User: Which surface of the target, a SET domain-containing protein from the Patescibacteria group, does this nanobody cover?

Target: MLLVKTYLAPSMIEGIGVFAGQDIQNGTVTWKFSPGFDLSFSKEEVKAMPPLLQGFMKKYSVLSMVSGKYVLCSDDARFTNHSASPNLESVIVKGDAEKIARANRDIRKGEELTIDYRKIDKADAVSDKEYLKE

Starting nanobody: QVQLQESGGGLVQPGGSLRLSCAASGSAANAETMGWYRQDPGKGRELVALIHKSGFTNYAGSVKGRFTISRDNAKNTVYLEMSSLKPEDTAVYYCNAFLQLRFGEFEQFWGQGTQVTVSS

Predicted starting complex, target first:
Amino acid sequence: MLLVKTYLAPSMIEGIGVFAGQDIQNGTVTWKFSPGFDLSFSKEEVKAMPPLLQGFMKKYSVLSMVSGKYVLCSDDARFTNHSASPNLESVIVKGDAEKIARANRDIRKGEELTIDYRKIDKADAVSDKEYLKE
Amino acid sequence: QVQLQESGGGLVQPGGSLRLSCAASGSAANAETMGWYRQDPGKGRELVALIHKSGFTNYAGSVKGRFTISRDNAKNTVYLEMSSLKPEDTAVYYCNAFLQLRFGEFEQFWGQGTQVTVSS
């Protein structure tokens, strides 16, 4: 779940984005997988879903590099946009099933929060899609 | 039903100034975020500036330092002060209201657009 104040708004990058609702200091943990709140599905569980729901999972879930499971954020974190020069970084924490996100610099109120999808999503890590390079 | 009413567009010389206004009514008056988009002929709409009801602002790089967005929450009105206008700023400007509902759902409201033309 998100651990900082945020709001949704139209994005200068794409569609809807997540914006800082407070000043965020460098190194602040902004997102952590919360058992009982966020969702995690095995590849087998996703394959057993109806086709419409499989389409939803493809669009809105992250294929975790740590667990190999599809992670679905239950809050606004799922609207976090990609940047090749992000203000959030993903970090492996020993003993955790999922990476955390933390600020990689000081972030002012009203800045859009961004992360490099190539470092959090296994499918995007191997993708040749143009928007991932920016 | 029109819930956003824009005004203040027109023809201005390069280096000139204009002030756009957008009055929100109905459900659009409850929007947390309002802003301005612009559209060149044959292109998609480009986000220009945003303002949250708490006063937080965001600007496109092309207008930062020249444009100022402001908001009067009591009047449900957003303004765009445009200065040092360039021919590249010529576009139809659309007011937008963004209302976050629940569970990551949202609704957007659009004005009808106001023409800004920067020409000598």
């Amino acid at each position: 779940m998100l651990l900082v104040k945020t709001y949704l708004a139209p994005s200068m990058i794409e569609g809807i984005g997540v914006f800082a609702g407070q000043d965020i200091q460098n190194g602040t943990v902004t997102w952590k997988f919360s058992p009982g709140f966020d969702l995690s599905f095995s590849k087998e569980e996703v394959k057993a879903m109806p086709p419409l729901l499989q389409g939803f999972m493809k669009k809105y879930s992250v294929l975790s590099m740590v667990s190999g499971k599809y992670v679905l954020c239950s809050d606004d974190a799922r609207f976090t946009n990609h940047s090749a020069s992000p203000n959030l970084e993903s970090v492996i924490v020993k003993g955790d099933a999922e990476k955390i996100a933390r600020a990689n610099r000081d972030i002012r109120k009203g800045e859009e929060l961004t992360i490099d999808y190539r470092k959090i999503d296994k499918a995007d890590a191997v993708s040749d899609k143009e928007y991932l390079k920016e | 039903q029109v819930q956003l009413q824009e005004s203040g567009g027109g023809l201005v010389q390069p280096g000139g100034s204009l002030r756009l206004s957008c009055a929100a009514s109905g459900s659009a008056a409850n929007a947390e975020t309002m802003g301005w988009y612009r559209q060149d002929p044959g292109k998609g709409r480009e986000l220009v500036a945003l303002i949250h009801k708490s006063g937080f602002t965001n600007y496109a790089g092309s207008v930062k330092g020249r444009f100022t967005i402001s908001r009067d929450n009591a009047k449900n009105t957003v303004y765009l002060e445009m200065s040092s206008l360039k021919p590249e700023d010529t576009a139809v400007y659309y007011c937008n209201a963004f209302l976050q509902l629940r569970f990551g759902e949202f609704e957007q409201f659009w004005g009808q657009g106001t023409q800004v033309t920067v020409s000598s």

Reply: It covers the target's strand from Tyr7 to Pro10, nearby Met12 and Ile16, the loop bearing Lys109 and Gly110, and helical Asp76, mainly through CDR2 and CDR3. Numbering is sequential along each chain, not by an antibody scheme. All structures, and all gains, losses or ties in binding, are computed rather than measured. Each candidate is compared with its parent, the best design so far.

User: Tell me whether tryptophan in place of Phe56, asparagine in place of Phe103 and tyrosine in place of Phe106 leave binding better or worse.

Reply: Far worse, by prediction. In the parent, CDR2's Phe56 touches target Tyr7, Gly21, Lys109 and Gly110, while in CDR3 Phe106 meets target Ile16 and Phe103 has no stable partner. The candidate cannot be placed reliably, so no single substitution can be blamed.

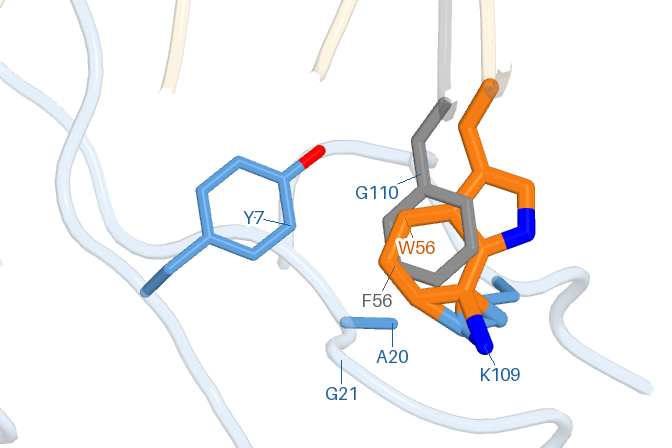
Tryptophan (orange, new) in place of Phe56 (gray, old), with target Tyr7, Lys109 and Gly110 (blue). Here and below, any dashes link polar atoms that lie close in one sampled model; the description keeps to bonds found in a majority of the models.

User: Does the nanobody bind better with histidine in place of Asn58?

Reply: Yes, predicted binding improves, and this becomes the parent. The CDR2 position keeps its hydrogen bond to the backbone of target Gly110 and adds contact with target Met12, Phe19 and Glu111. Histidine seems to supply a packing ring without sacrificing the polar bond.

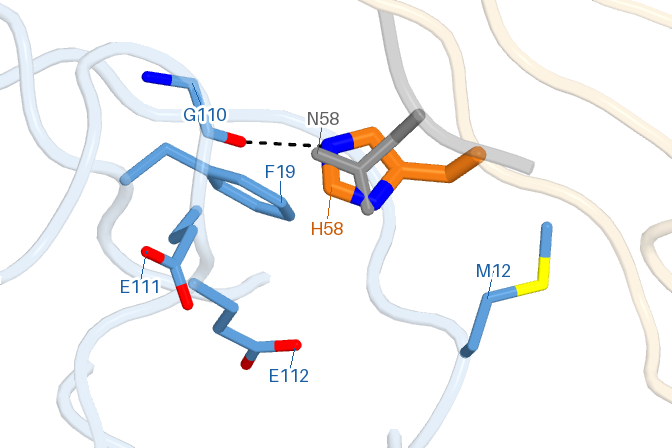
Histidine in place of Asn58, with target Met12, Phe19, Gly110 and Glu111.

User: Do tyrosine in place of His58, valine in place of Tyr59 and tryptophan in place of Gly104 hurt binding?

Reply: Yes, they are predicted to. Tyr58 retains only target Met12, losing the Gly110 bond. Val59 gives up a marginal touch on Met12, and framework Leu47 leaves target Pro10. In CDR3, Trp104 gains hydrogen bonds to target Ser74 and Asp76 and lies against Asp75, Arg78 and Phe79, apparently too little compensation.

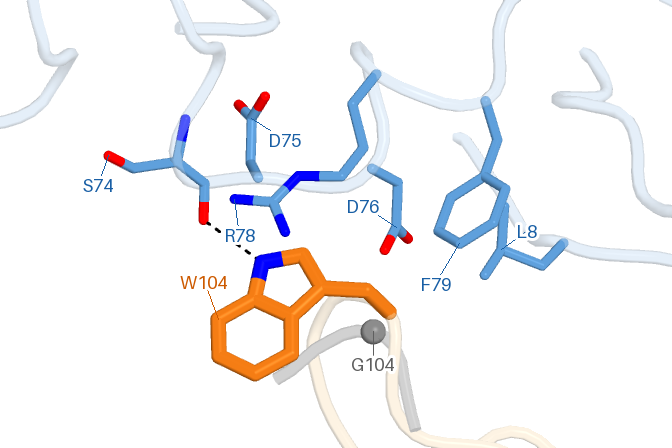
Tryptophan in place of Gly104, with target Ser74, Asp75, Asp76, Arg78 and Phe79.

User: Can you tell me whether phenylalanine in place of Tyr59 and threonine in place of Phe106 damage the interface?

Reply: Yes, predicted binding suffers greatly, with no dependable pose. Tyr59 only grazes target Met12, whereas Phe106 rests on target Ile16, so losing that hydrophobic ring is the likelier cause.

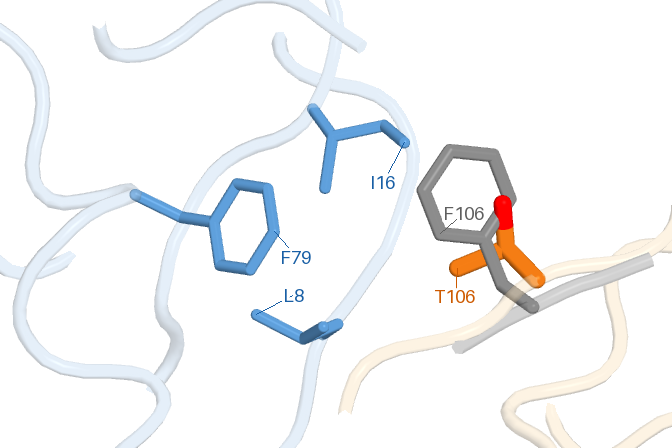
Threonine in place of Phe106, with target Leu8, Ile16 and Phe79.

User: Is binding better or worse with aspartate in place of Phe56 and tryptophan in place of Phe98?

Reply: Far worse in the prediction, which finds no convincing arrangement. CDR3's Phe98 fits against target Leu8, Ala9, Pro10 and Ile16, where tryptophan may be too bulky. Aspartate also swaps a ring that contacts target Lys109 and Gly110 for a charge, so either could be responsible.

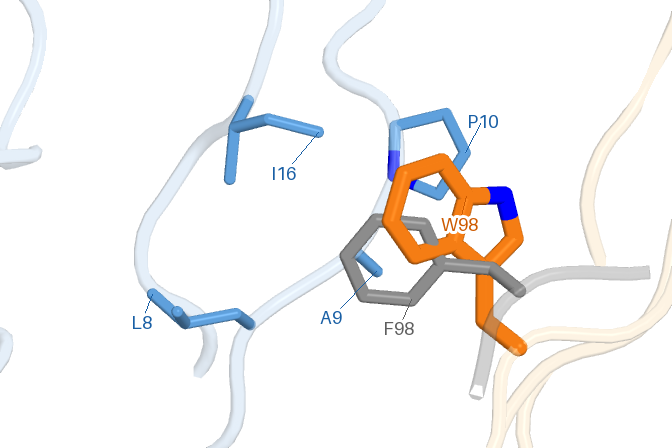
Tryptophan in place of Phe98, with target Leu8, Ala9, Pro10 and Ile16.

User: Does it bind better with methionine in place of Leu50 and isoleucine in place of Phe56?

Reply: Yes, modelled binding is better, and both CDR2 substitutions join His58 in the parent. Met50 keeps target Pro10 and also reaches Phe19, perhaps because it is longer and more flexible. Ile56 preserves the packing against target Lys109 and Gly110. Their contributions cannot be separated.

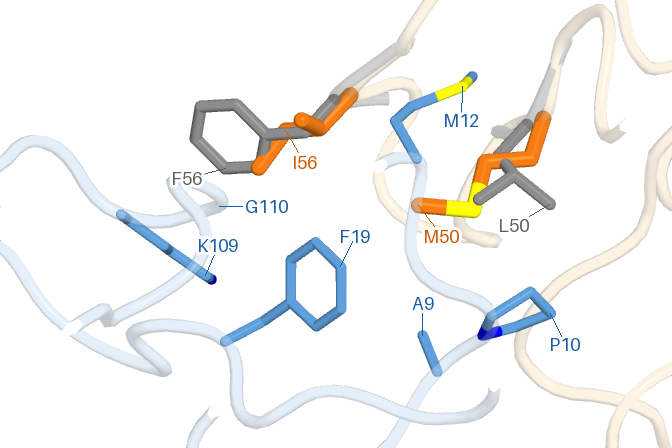
Methionine in place of Leu50 and isoleucine in place of Phe56, with target Pro10, Phe19, Lys109 and Gly110.

User: Do asparagine in place of His58 and phenylalanine in place of Gln108 hurt?

Reply: Yes, computed binding weakens. Asn58 still bonds to target Gly110 but loses Phe19. Phe108 in CDR3 turns a glancing touch on target Ile16 into packing with Ile16 and Pro10, yet the parent's backbone hydrogen bond from Gly104 to target Asp76 disappears. The losses seem to outweigh the gain.

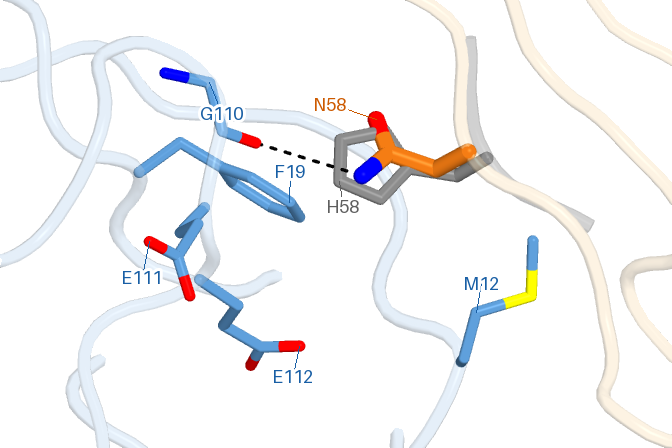
Asparagine in place of His58, with target Phe19 and Gly110.

User: Would tyrosine in place of Phe106, alone, damage the interface?

Reply: No, binding is expected to hold, and the parent stays. Phe106 now touches target Ile16 and Phe79; tyrosine keeps only Ile16, suggesting that a ring against that residue suffices here.

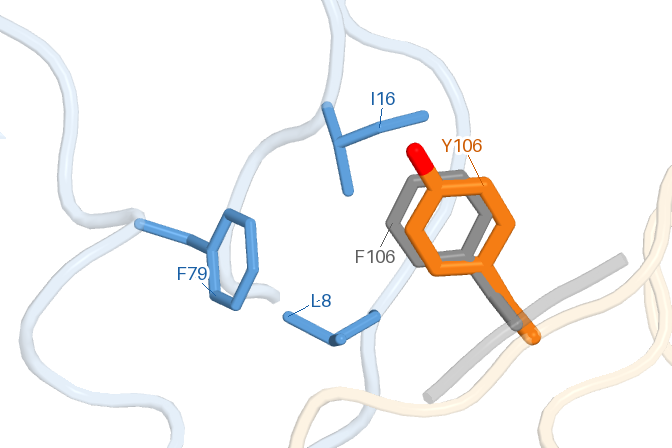
Tyrosine in place of Phe106, with target Ile16 and Phe79.

User: Tell me whether serine in place of Gly104 leaves binding better or worse.

Reply: Neither; predicted binding is about equal, so the parent is unchanged. Serine keeps the backbone hydrogen bond to target Asp76 and adds contact with Phe79, without evident benefit.

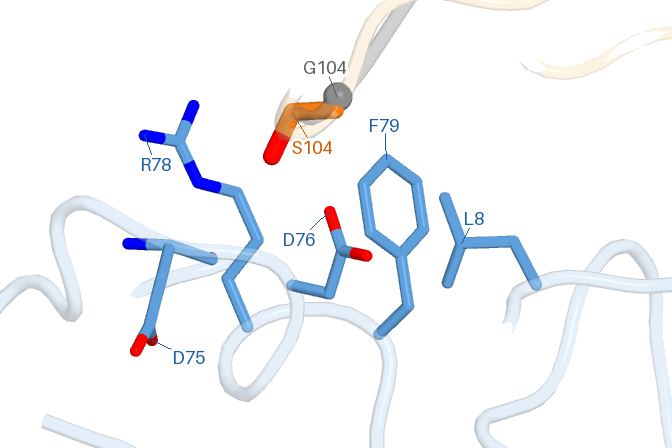
Serine in place of Gly104, with target Asp76 and Phe79.

User: Is binding better with serine in place of Thr33, phenylalanine in place of Asn96 and tyrosine in place of Phe98?

Reply: No, it is predicted to be far worse, with no trustworthy pose. In the parent, CDR1's Thr33 touches target Ala9 and CDR3's Asn96 skims Pro10. A lost methyl at 33, crowding at 96 or a hydroxyl in Phe98's nonpolar site could each disturb the fit.

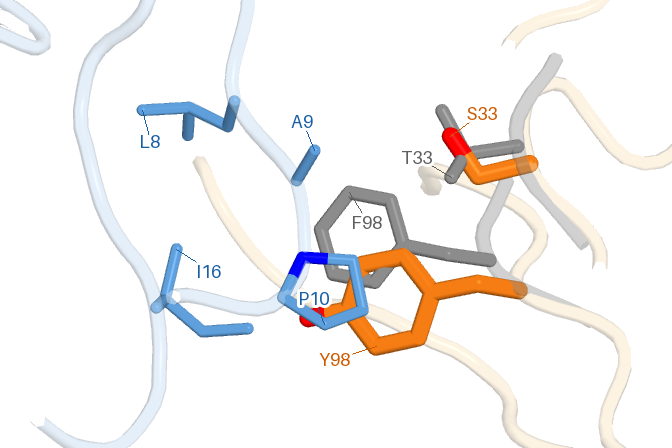
Tyrosine in place of Phe98 and serine in place of Thr33, with target Leu8, Ala9, Pro10 and Ile16.

User: Do threonine in place of Ile56, asparagine in place of Phe98 and isoleucine in place of Phe103 hurt binding?

Reply: Yes, severely, in a prediction that leaves the nanobody's placement uncertain. Small, polar asparagine probably cannot cover Phe98's hydrophobic patch. Ile56's contacts with target Lys109 and Gly110, and Phe103's with target Asp75, are also at stake.

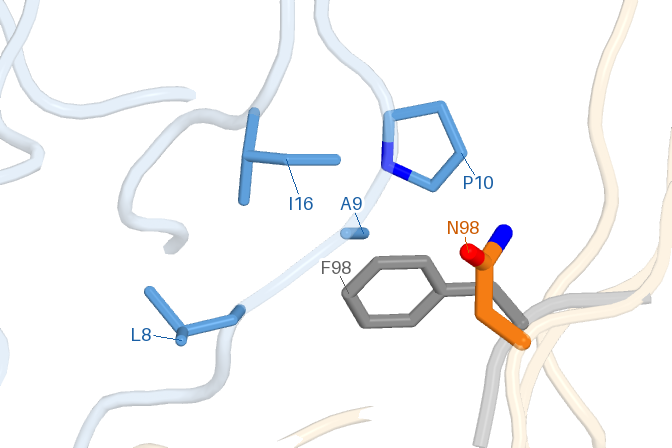
Asparagine in place of Phe98, laid onto the parent's pose, with target Leu8, Ala9, Pro10 and Ile16.

User: Can you say whether tyrosine in place of Phe103 damages the interface?

Reply: Modelled binding holds about level, and the parent stays. Either ring lies against target Asp75, so the hydroxyl appears to add little.

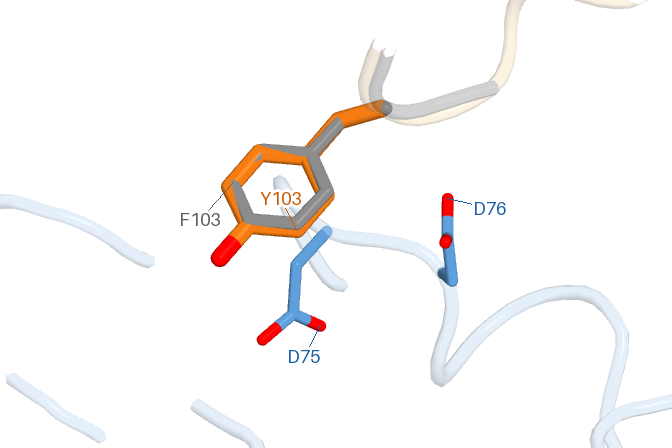
Tyrosine in place of Phe103, with target Asp75 and Asp76.

User: Do leucine in place of Met50, serine in place of Ile56 and tyrosine in place of Phe106 leave binding better or worse?

Reply: Worse, as computed. Leu50 trades target Phe19 for Met12, although binder His52 picks up Phe19. Ser56 exchanges packing for a hydrogen bond to target Lys109's backbone, and Tyr106 loses target Phe79. Since Tyr106 alone is tolerated, the CDR2 substitutions are the stronger suspects.

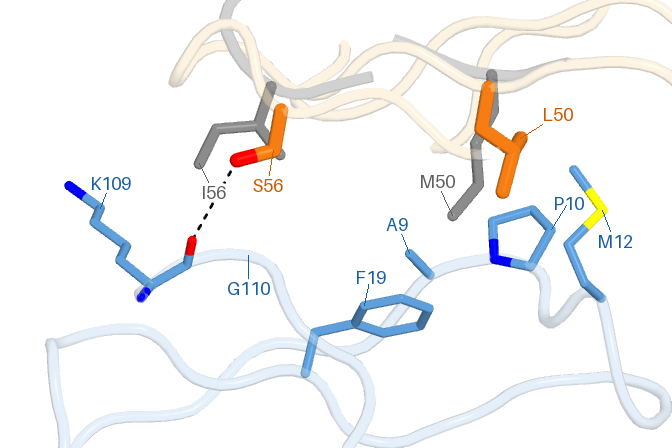
Leucine in place of Met50 and serine in place of Ile56, with target Pro10, Met12, Phe19 and Lys109.

User: Does it bind better with methionine in place of Phe103 and tryptophan in place of Gly104?

Reply: No, predicted binding is far worse, and no reliable complex emerges. These positions normally meet target Asp75 and Asp76. Tryptophan might strain the loop, but it finds room in an earlier candidate, so bulk alone does not explain this.

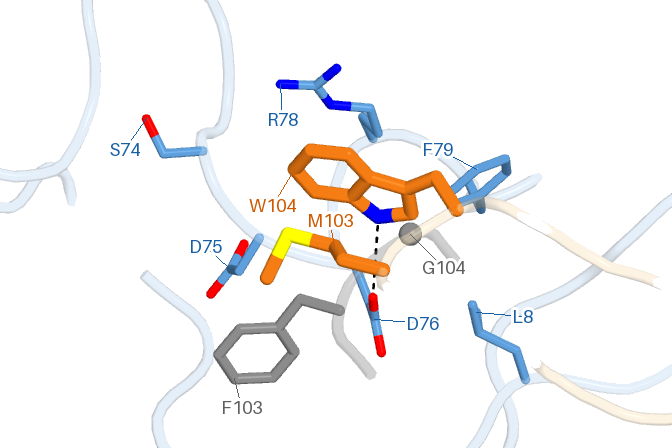
Methionine in place of Phe103 and tryptophan in place of Gly104, with target Asp75, Asp76 and Phe79.

User: Do threonine in place of Ile56 and asparagine in place of Phe103 hurt?

Reply: Yes, binding is expected to weaken. Thr56 keeps target Gly110 but loses Lys109, and Asn103 lets go of target Asp75. Both smaller, more polar side chains give up packing, which may explain the decline.

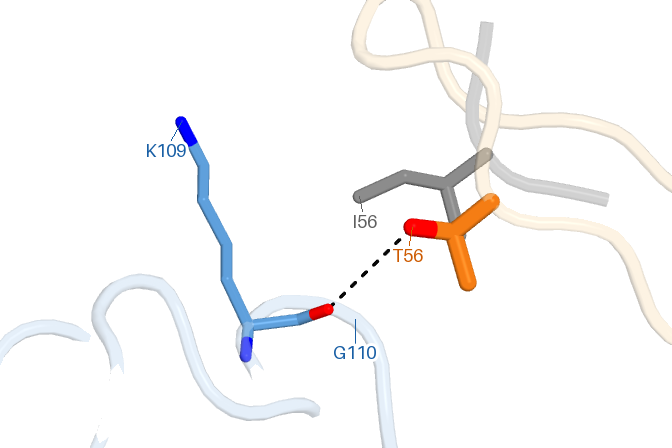
Threonine in place of Ile56, with target Lys109 and Gly110.

User: Would aspartate in place of Glu32, threonine in place of Phe103 and serine in place of Gly104 damage the interface?

Reply: No, they are predicted to benefit binding, and all three enter the parent. Ser104 keeps the backbone bond to target Asp76, adds another hydrogen bond to it and touches Phe79. Thr103 maintains contact with target Asp75, and binder Thr33 gains target Pro10. Position 32 in CDR1 has no stable contact either way. Serine alone makes no clear difference, so its companions may help orient it.

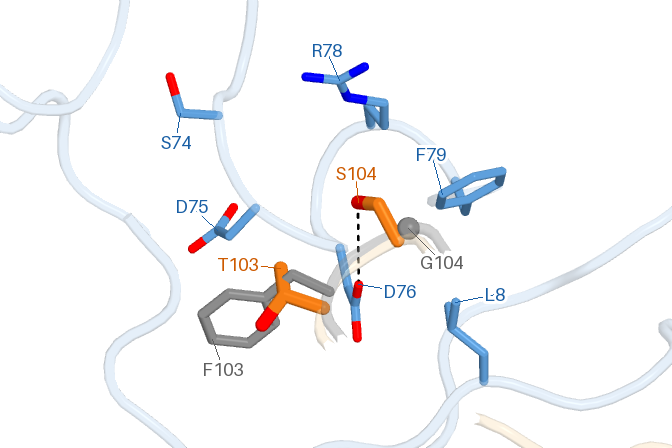
Threonine in place of Phe103 and serine in place of Gly104, with target Asp75, Asp76 and Phe79.

User: Tell me whether leucine in place of Phe98 and tyrosine in place of Phe106 leave binding better or worse.

Reply: Far worse, by prediction, with no credible pose. Tyr106 is tolerated in the previous parent, which points toward Leu98. Though hydrophobic, it may lack the broad, flat face needed to span target Leu8, Ala9, Pro10 and Ile16.

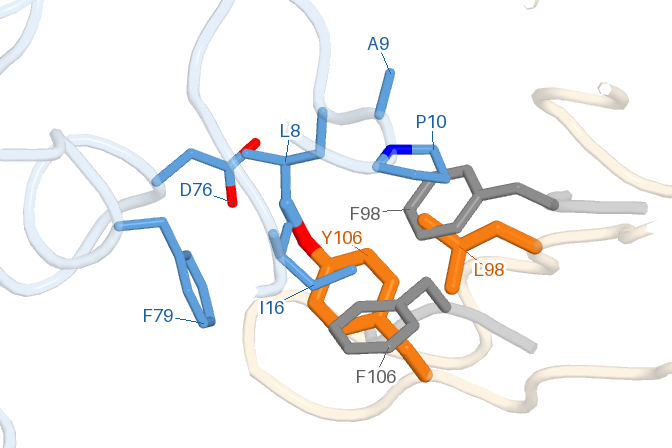
Leucine in place of Phe98 and tyrosine in place of Phe106, with target Leu8, Pro10, Ile16 and Phe79.

User: Does it bind better with proline in place of Ser104 and glycine in place of Phe106?

Reply: No, computed binding is far worse, and the placement is unreliable. Proline has neither a backbone NH nor a hydroxyl to offer target Asp76, while glycine removes the ring covering target Ile16 and Phe79. Either could also reshape CDR3.

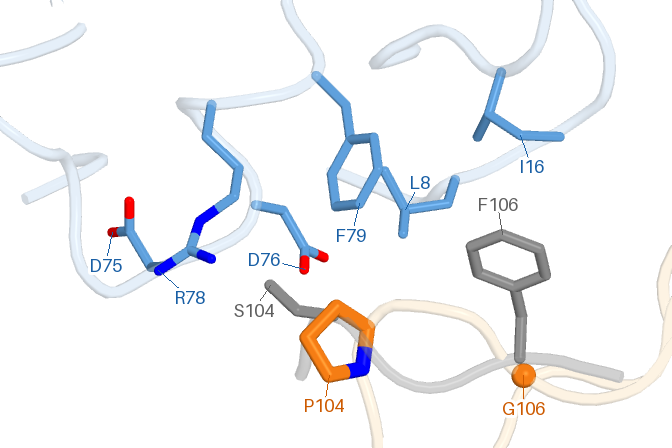
Proline in place of Ser104 and glycine in place of Phe106, laid onto the parent's pose, with target Ile16, Asp76 and Phe79.

User: Which design is best overall?

Reply: The one carrying Asp32, Met50, Ile56, His58, Thr103 and Ser104. It is predicted to bind far better than the starting nanobody, with a confidently modelled interface.

Final nanobody: QVQLQESGGGLVQPGGSLRLSCAASGSAANADTMGWYRQDPGKGRELVAMIHKSGITHYAGSVKGRFTISRDNAKNTVYLEMSSLKPEDTAVYYCNAFLQLRTSEFEQFWGQGTQVTVSS

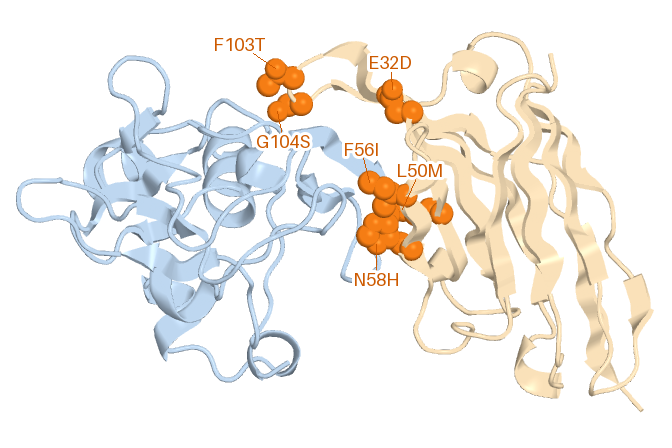
The final complex, with the target pale blue, the binder pale orange and side chains that differ from the start as orange spheres.

User: What does this target want from a binder?

Reply: The predictions favor a hydrophobic center, with binder Phe98 over target Leu8, Ala9, Pro10 and Ile16, and an aromatic ring at 106 beside it. Binder Thr33, Leu47 and His52 cover more of the same strand.

In CDR2, they favor flexible Met50 bridging target Pro10 and Phe19, a nonpolar side chain at 56 against target Lys109 and Gly110, and His58, which both touches Phe19 and bonds to Gly110's backbone. In CDR3, they favor hydrogen bonds to target Asp76 from Gln100 and Ser104, the latter accompanied by Thr103 and Asp32.

They disfavor candidates that replace Phe98, make 56 small and polar, strip the ring from 106, or put tryptophan or proline at 104. Each of those warnings comes from combined substitutions, so the blame on any one position remains an inference.